Tuning an antibody against biotin carboxylase

The target was a small protein sequence from biotin carboxylase, possibly a single domain of the enzyme. The site ran across several strands and adjoining loops, mixing greasy side chains with acidic ones. The binder was an antibody Fv, numbered here sequentially along each chain. All structures were computed rather than measured, as was every judgment of whether binding rose, fell or held.

Target sequence: MAEDVRAEMVSTVFQVVVSAGDEVKQGDTLVILESMKMEIPVIAEEPGRVTSIDVKVGDVIQQGDLIAVIS

Starting antibody: VH: QVQLVQSGAEVKKPGASVKVSCKASGYIFENSLLHWVRQAPGQRLEWMGWISIDNGVTRYSQKFQDRVTITRDTSTTTAYMELSSLRSEDTAVYYCALSVRLRKRLWIGIWGQGTMVTVSS VL: DIVMTQSPDSLAVSLGERATINCKSSQSLLQPKTGKNYLAWYQQKPGQPPNLLIYWASNRASGVPDRFSGSGSGTDFTLTISSLQAEDVAVYYCHQLAFSSYTFGGGTKVEIK

Folding the sequences together gives this model.
């Protein structure tokens, strides 16, 4: 089953640490967001392969915005 | 493997500007960040900012944001750091450094050789 | 900004003996979501740029000898060199990446006694 990874709050994309095609394990960081000067990791909830990364460094994202797809 | 080669030493007067270049060769992975970090003689490392290689987005430390400009030229794989309104306390070695990806996180990992900038009357 | 405080400022250690370097941060570097400490150690030999030694507080970077180990969590971290070698003469810096304005410790100079 595919995992849609979505933003939980308003934030800015600070780093992108994976690429499409990368294998990930549960708990692996996909991107790092910044909110209130703190780095907030966005993690994979399930193991899988990254099929897309839907954000770029510098993007301002809203709650619910798609960040990545894992399948 | 990636290597970073910086421009040569500079001597400047107070009030001038300096522009240091950093040329990258080898593989640069997607979403890489290039950092500028300085070190005054006998002092700690001081992070100045980064530029995203892919899209040119920058982030500056609050201390330098009014005086530093970081740019890059994708056609020559070269980044630049320009520091304006130089003061004697800006005398330092200026490093560019490229991120490495280790265990799903970006770390400052590949450093240029450093560029000495001396600001004196 | 997060203040990183290292101790001691310098230390002299006999060849083959243990060197211990401490780093304290003004705020916790432990990310509860990942369980990871966002702390790195750098080695800077005289006349050279810094070199990444330890990441995630305890993971050795590629090519780093196993005599180097990192430990600690939250606000208190330690770099240990279990058997000091001549090539280990350097200044060591801790570095935090838990907050977006990156900061380094003041450094610890390690010398041969």
């Amino acid at each position: 089953m595919a995992e849609d990874v979505r933003a939980e709050m308003v934030s800015t994309v600070f780093q992108v640490v994976v690429s499409a095609g990368d294998e990930v394990k549960q708990g692996d960081t996909l991107v790092i967001l910044e909110s209130m000067k703190m780095e907030i990791p966005v993690i994979a909830e399930e193991p899988g392969r990254v099929t897309s990364i839907d954000v770029k460094v510098g993007d301002v994202i809203q709650q619910g915005d798609l960040i990545a797809v894992i399948s | 493997q990636v290597q970073l080669v910086q421009s040569g030493a500079e001597v400047k007067k107070p009030g001038a500007s300096v522009k240091v270049s950093c040329k990258a060769s080898g593989y640069i992975f997607e979403n890489s960040l290039l950092h500028w970090v300085r070190q005054a003689p006998g002092q700690r490392l001081e992070w100045m900012g980064w530029i995203s290689i892919d899209n040119g987005v920058t982030r500056y430390s609050q201390k330098f944001q009014d005086r530093v400009t970081i740019t890059r030229d994708t056609s020559t794989t070269t980044a630049y750091m320009e520091l304006s309104s130089l003061r004697s306390e800006d005398t330092a070695v200026y490093y560019c450094a490229l991120s490495v990806r280790l265990r799903k996180r970006l770390w400052i990992g590949i450093w240029g050789q450093g560029t000495m900038v001396t600001v004196s009357s | 900004d997060i203040v990183m405080t290292q101790s001691p400022d310098s230390l002299a250690v006999s060849l083959g003996e243990r060197a211990t370097i401490n780093c304290k941060s003004s705020q916790s570097l432990l990310q509860p979501k990942t369980g990871k400490n966002y702390l790195a150690w750098y080695q800077q030999k005289p006349g050279q740029p810094p070199n990444l030694l330890i990441y995630w507080a305890s993971n050795r970077a590629s090519g780093v000898p196993d005599r180097f180990s990192g430990s600690g969590s939250g606000t208190d971290f330690t770099l240990t060199i279990s058997s000091l070698q001549a090539e280990d003469v350097a200044v060591y810096y801790c570095h935090q990446l838990a907050f977006s304005s990156y900061t380094f410790g003041g450094g610890t100079k390690v010398e041969i006694k």

Each mutant was built on, and compared with, the best design so far: the incumbent.

The first mutant combined heavy-chain S to D at position 52 with light-chain L to I at position 97. S52 rested against target V57, and L97 grazed target E39. Here was the call: predicted binding was far down. No reliable complex emerged, perhaps because aspartate put a charge beside a greasy valine.

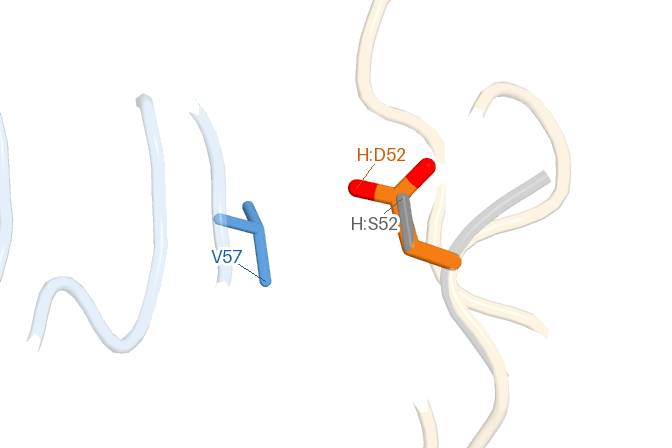
Heavy-chain S to D at position 52 near target V57, with the old side chain gray, the new one orange and target residues blue. Throughout, dashed lines are the polar contacts of just the one model drawn; a bond that most other predictions lack is treated as absent in the text.

Next came heavy-chain E to I at position 30 and light-chain F to E at position 99. E30 hydrogen-bonded to target S19, and F99 lay against target M38. The pair was flagged for a large predicted affinity loss, with no trustworthy placement. Isoleucine's side chain cannot hydrogen-bond, and glutamate probably made a poor neighbor for methionine.

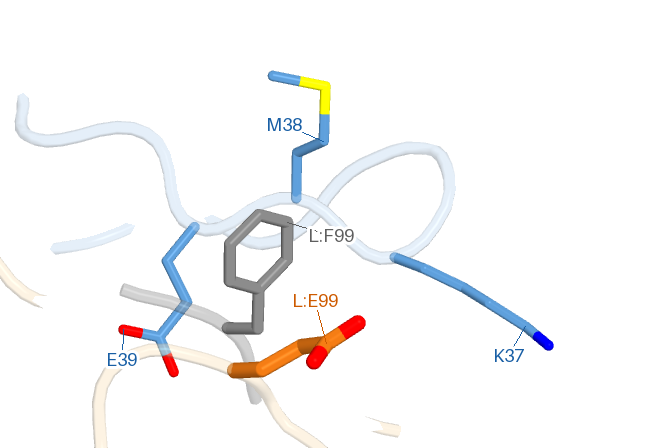
Light-chain F to E at position 99, with target K37, M38 and E39.

Another mutant made two heavy-chain mutations, F to S at position 29 and R to F at position 59. F29 had no stable target contact, while R59 touched target F14 and formed a salt bridge with target E34. Our calculations indicated that the pair favored complex formation, and it became the incumbent. S29 stayed out of contact, and F59 kept F14 without the salt bridge. Heavy-chain N31 took over the hydrogen bond to target S19, while light-chain Q31 and S100 each lost a hydrogen bond. Ring against ring may have suited F14, though either mutation could have been responsible.

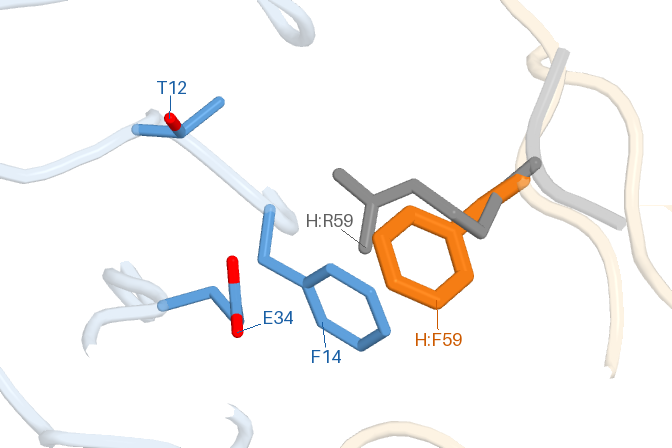
Heavy-chain R to F at position 59, with target T12, F14 and E34.

Light-chain K to F at position 33 was paired with light-chain S to F at position 100. K33 touched target P41 and hydrogen-bonded to its backbone, while S100 nestled against target F14 and E34 and bonded to the target's K37 backbone. The call was a steep drop in predicted binding. The model could not settle on a complex. Both rings removed side-chain hydrogen bonding, and the one at 100 may have been too bulky.

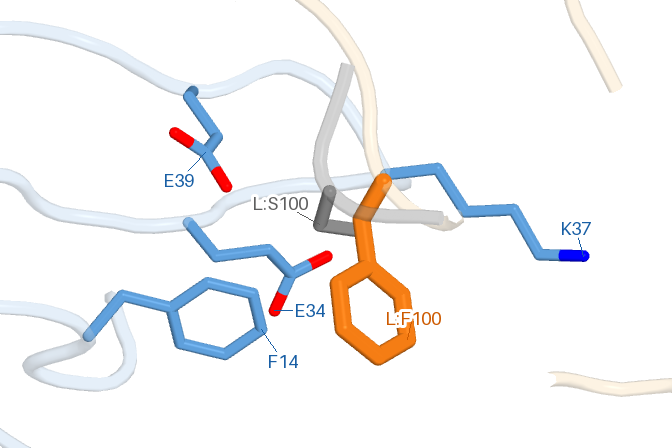
Light-chain S to F at position 100, with target F14, E34, K37 and E39.

Heavy-chain F to R at position 59 came with light-chain A to M at position 98. F59 touched target F14, and A98 made a backbone-to-backbone hydrogen bond with target E39. The flag was a predicted affinity loss. Yet M98 kept that bond, the salt bridge to target E34 returned, and light-chain Q31 and S100 regained their hydrogen bonds. The contacts did not explain this result.

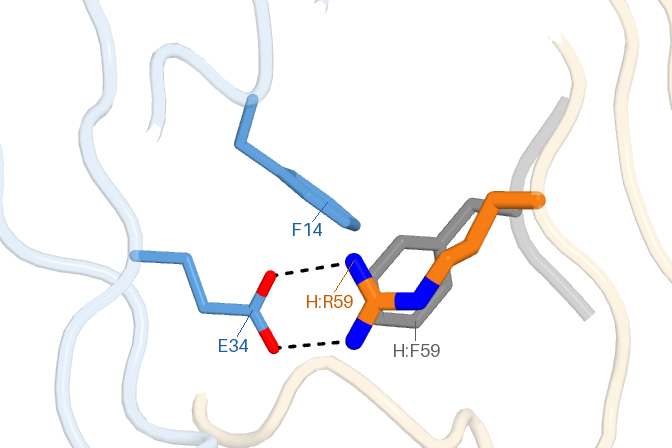
Heavy-chain F to R at position 59, with target F14 and E34.

Two light-chain mutations followed, S to V at position 100 and Y to W at position 102. S100 held the target's K37 backbone, and Y102 lay against target F14 and E39 while hydrogen-bonding to target Q15 and E39. Our calculations indicated that they disfavored complex formation. V100 lost the side-chain bond to K37 and its contact with E34. W102 still bonded to E39, but both it and heavy-chain R105 lost their bonds to Q15. The thinner polar network was a likely cause.

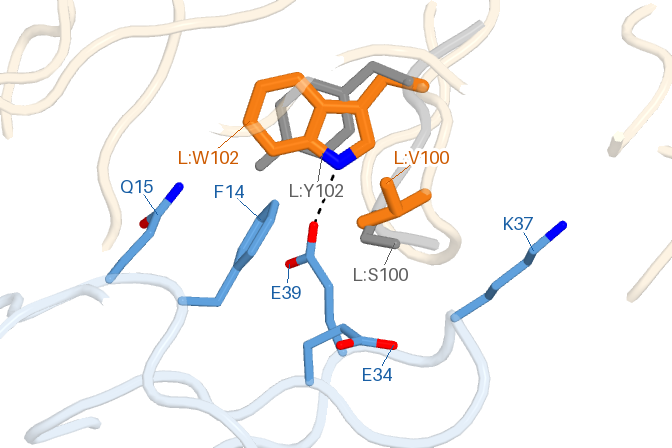
Light-chain S to V at position 100 and Y to W at position 102, with target F14, Q15, E34, K37 and E39.

Heavy-chain S to I at position 52 joined light-chain Y to S at position 102. S52 sat against target V57, and Y102 bridged target F14, Q15 and E39. Here the call was sharply lower predicted binding, with no dependable structure. Serine probably could not match tyrosine's reach, and isoleucine may have crowded V57.

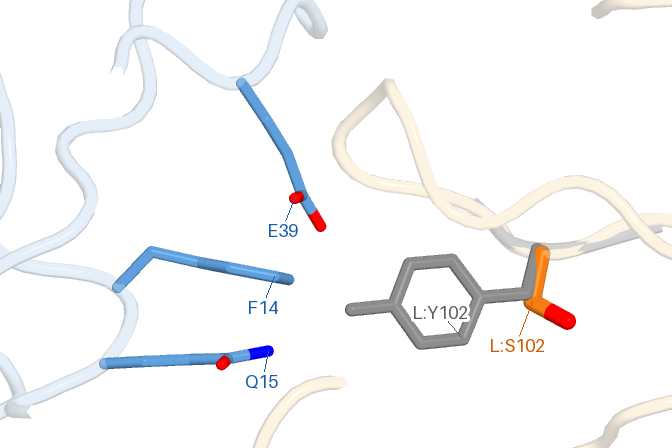
Light-chain Y to S at position 102, laid onto the earlier design's pose, with target F14, Q15 and E39.

Light-chain A to Y at position 98 accompanied light-chain Y to F at position 102. Both old residues hydrogen-bonded to target E39, and Y102 also to target Q15. This mutant drew a flag for a large predicted affinity loss. Y98 kept its backbone bond and reached target M38, but F102 retained only the contact with target F14. Heavy-chain R105 also let go of Q15. The missing hydroxyl at 102 was a plausible culprit.

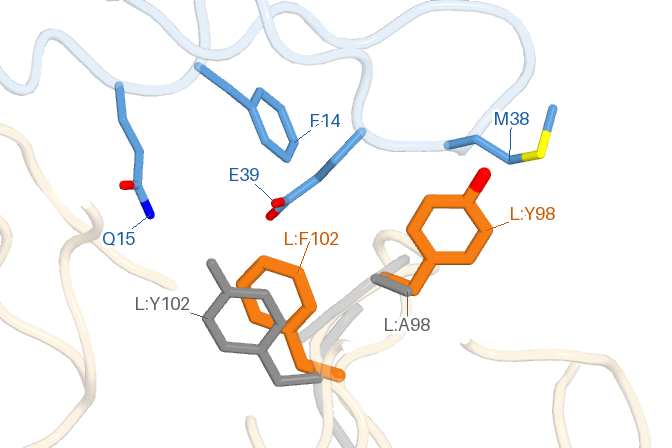
Light-chain Y to F at position 102 and A to Y at position 98, with target F14, Q15, M38 and E39.

In the heavy chain, W to F at position 50 was tried with K to M at position 104. W50 touched target F14 and V57. K104 touched target V18, bonded to the target's E23 backbone and formed a salt bridge with target D28. Our calculations indicated that the pair strongly favored complex formation, making it the incumbent. F50 kept only F14, and M104 simply leaned on D28. However, heavy-chain F59 gained target V57 and G58, and heavy-chain N31 bonded to the target's V17 backbone. The smaller ring at 50 may have let F59 settle in, though neither mutation was tested alone.

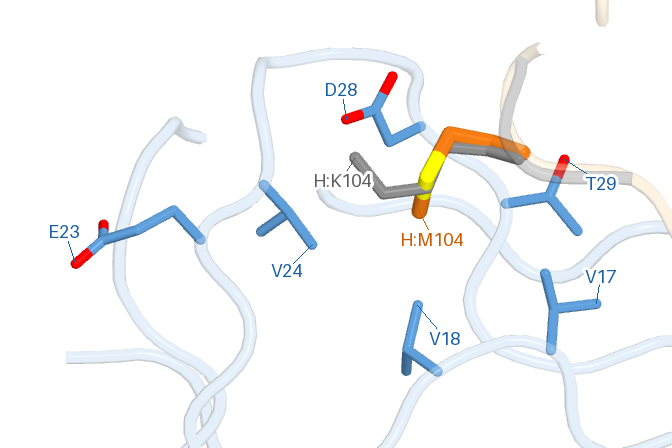
Heavy-chain K to M at position 104, with target V17, V18, E23, V24, D28 and T29.

Heavy-chain F to R at position 59 then reappeared, with heavy-chain M to G at position 104. F59 now covered target T12, F14, V57 and G58, and M104 met target D28. The call was that predicted binding fell a long way. R59 recovered the salt bridge to target E34 but kept only F14 from that patch, and G104 merely brushed target V17 and T29. Lost packing at both positions probably outweighed the charge pair.

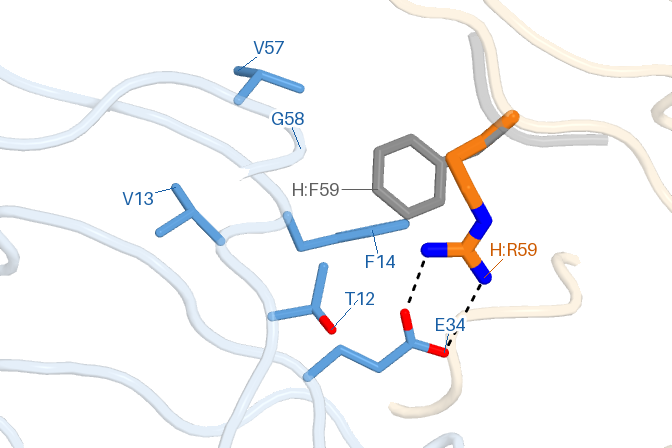
Heavy-chain F to R at position 59, with target T12, V13, F14, E34, V57 and G58.

The next mutant had light-chain F to I at position 99 and light-chain Y to F at position 102. F99 covered target M38, and Y102 engaged target F14, Q15 and E39. It was flagged for a large predicted loss of affinity. The antibody shifted, neither new residue held a stable contact, and light-chain A98 lost its backbone bond to E39. This loop seemed to anchor the whole arrangement.

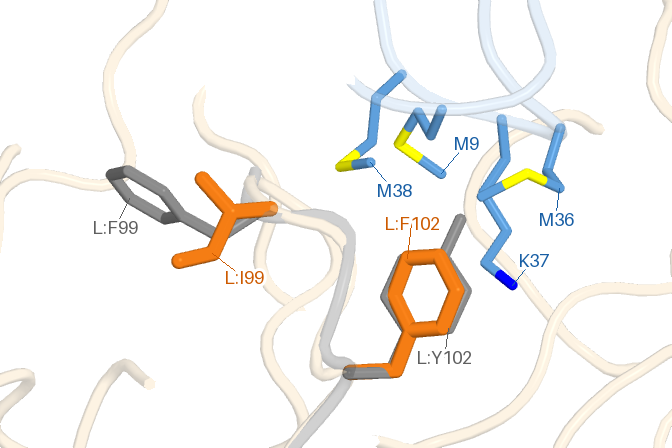
Light-chain Y to F at position 102 and F to I at position 99, with the old binder laid onto the new pose and target M9, M36, K37 and M38 drawn.

Heavy-chain S to D at position 52 returned alongside light-chain Y to I at position 102. S52 still touched target V57, and Y102 target F14, Q15 and E39. Our calculations indicated that this strongly disfavored complex formation, and they produced no credible placement. Isoleucine offered neither ring nor hydroxyl, though the aspartate may have shared the blame.

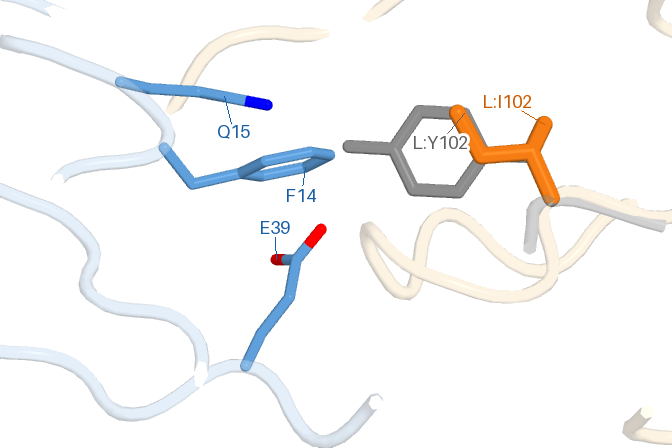
Light-chain Y to I at position 102, laid onto the earlier design's pose, with target F14, Q15 and E39.

Heavy-chain M to L at position 104 went in with light-chain F to R at position 99. The old residues rested on target D28 and M38, respectively. The call put predicted binding far lower. L104 kept D28, but R99 only skimmed target M38 and E39, and heavy-chain F59 lost target T12 and G58. As with glutamate and isoleucine at 99, losing the aromatic ring was a likely factor.

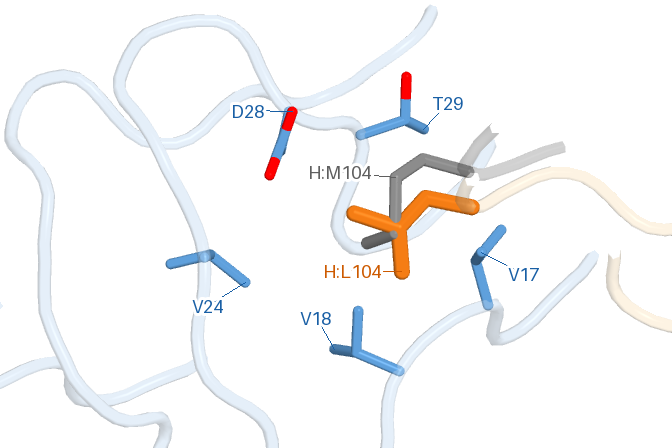
Heavy-chain M to L at position 104, with target V17, V18, V24, D28 and T29.

Heavy-chain F to S at position 50 was combined with heavy-chain D to W at position 54. F50 touched target F14, and D54 formed a salt bridge with target K56. The flag was a large predicted affinity loss, and the model found no convincing complex. Stripping a ring from beside F14, removing the charge pair, or both could have caused it.

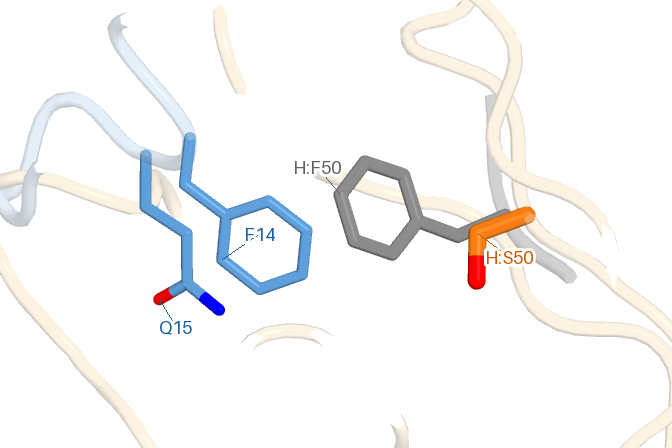
Heavy-chain F to S at position 50, laid onto the earlier design's pose, with target F14 and Q15.

Heavy-chain V to T at position 57 was paired with light-chain Y to E at position 38. Heavy-chain V57 touched the target's own V57, and Y38 grazed target P41. Our calculations indicated that the pair favored complex formation, and it became the incumbent. T57 kept the contact and added a hydrogen bond to the target's V57 backbone, while E38 made no lasting contact and heavy-chain N31 lost its bond to target V17. Threonine's valine-like shape plus a hydroxyl plausibly helped, although a contribution from E38 could not be excluded.

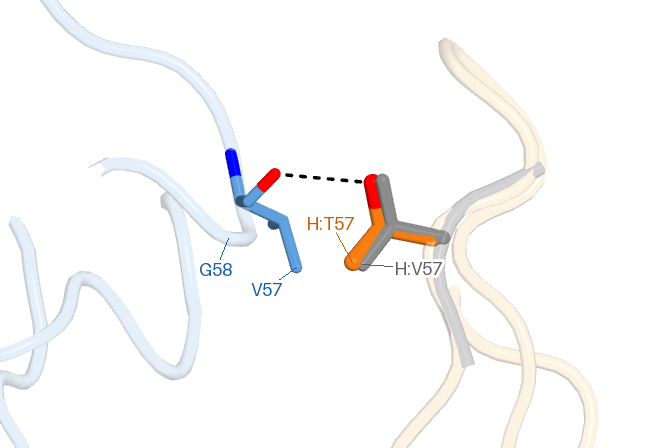
Heavy-chain V to T at position 57, with target V57 and G58.

That mutant was the best overall, with a confidently modelled interface and far better predicted binding than the start. It carried heavy-chain S29, F50, T57, F59 and M104, plus light-chain E38.

Final antibody: VH: QVQLVQSGAEVKKPGASVKVSCKASGYISENSLLHWVRQAPGQRLEWMGFISIDNGTTFYSQKFQDRVTITRDTSTTTAYMELSSLRSEDTAVYYCALSVRLRMRLWIGIWGQGTMVTVSS VL: DIVMTQSPDSLAVSLGERATINCKSSQSLLQPKTGKNELAWYQQKPGQPPNLLIYWASNRASGVPDRFSGSGSGTDFTLTISSLQAEDVAVYYCHQLAFSSYTFGGGTKVEIK

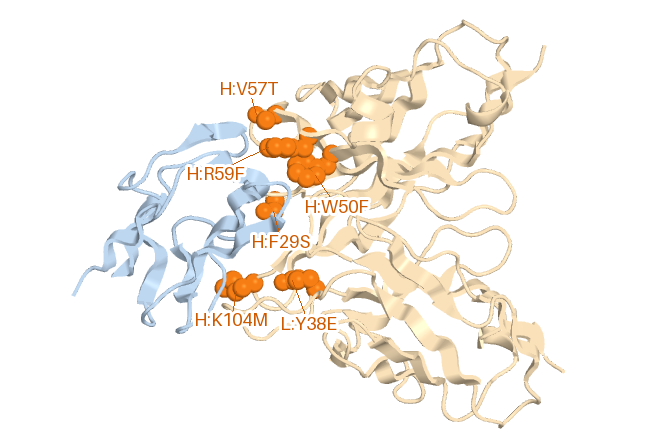
The whole final complex, with the target pale blue, the binder pale orange and side chains that differ from the start as orange spheres.

Since mutations came in pairs, preferences at single positions remained inferences. The predictions favored aromatic rings around target F14, supplied by heavy-chain F50 and F59 and light-chain Y102, whose hydroxyl could also reach target Q15 and E39. They favored phenylalanine at light-chain 99 against target M38, and small residues at light-chain 98 and 100 bonding to the target backbone. Near target V57 they favored compact polar side chains, heavy-chain S52 and T57, and at heavy-chain 104 an uncharged methionine. Heavy-chain D54, R101 and R105 paired with target K56, D22 and E39, though the arginines were never varied.

The predictions argued against replacing light-chain Y102 or F99, enlarging light-chain 98 or 100, or putting charge or bulk at heavy-chain 52. They also argued against restoring the salt bridge at heavy-chain 59 at the expense of the ring beside target F14.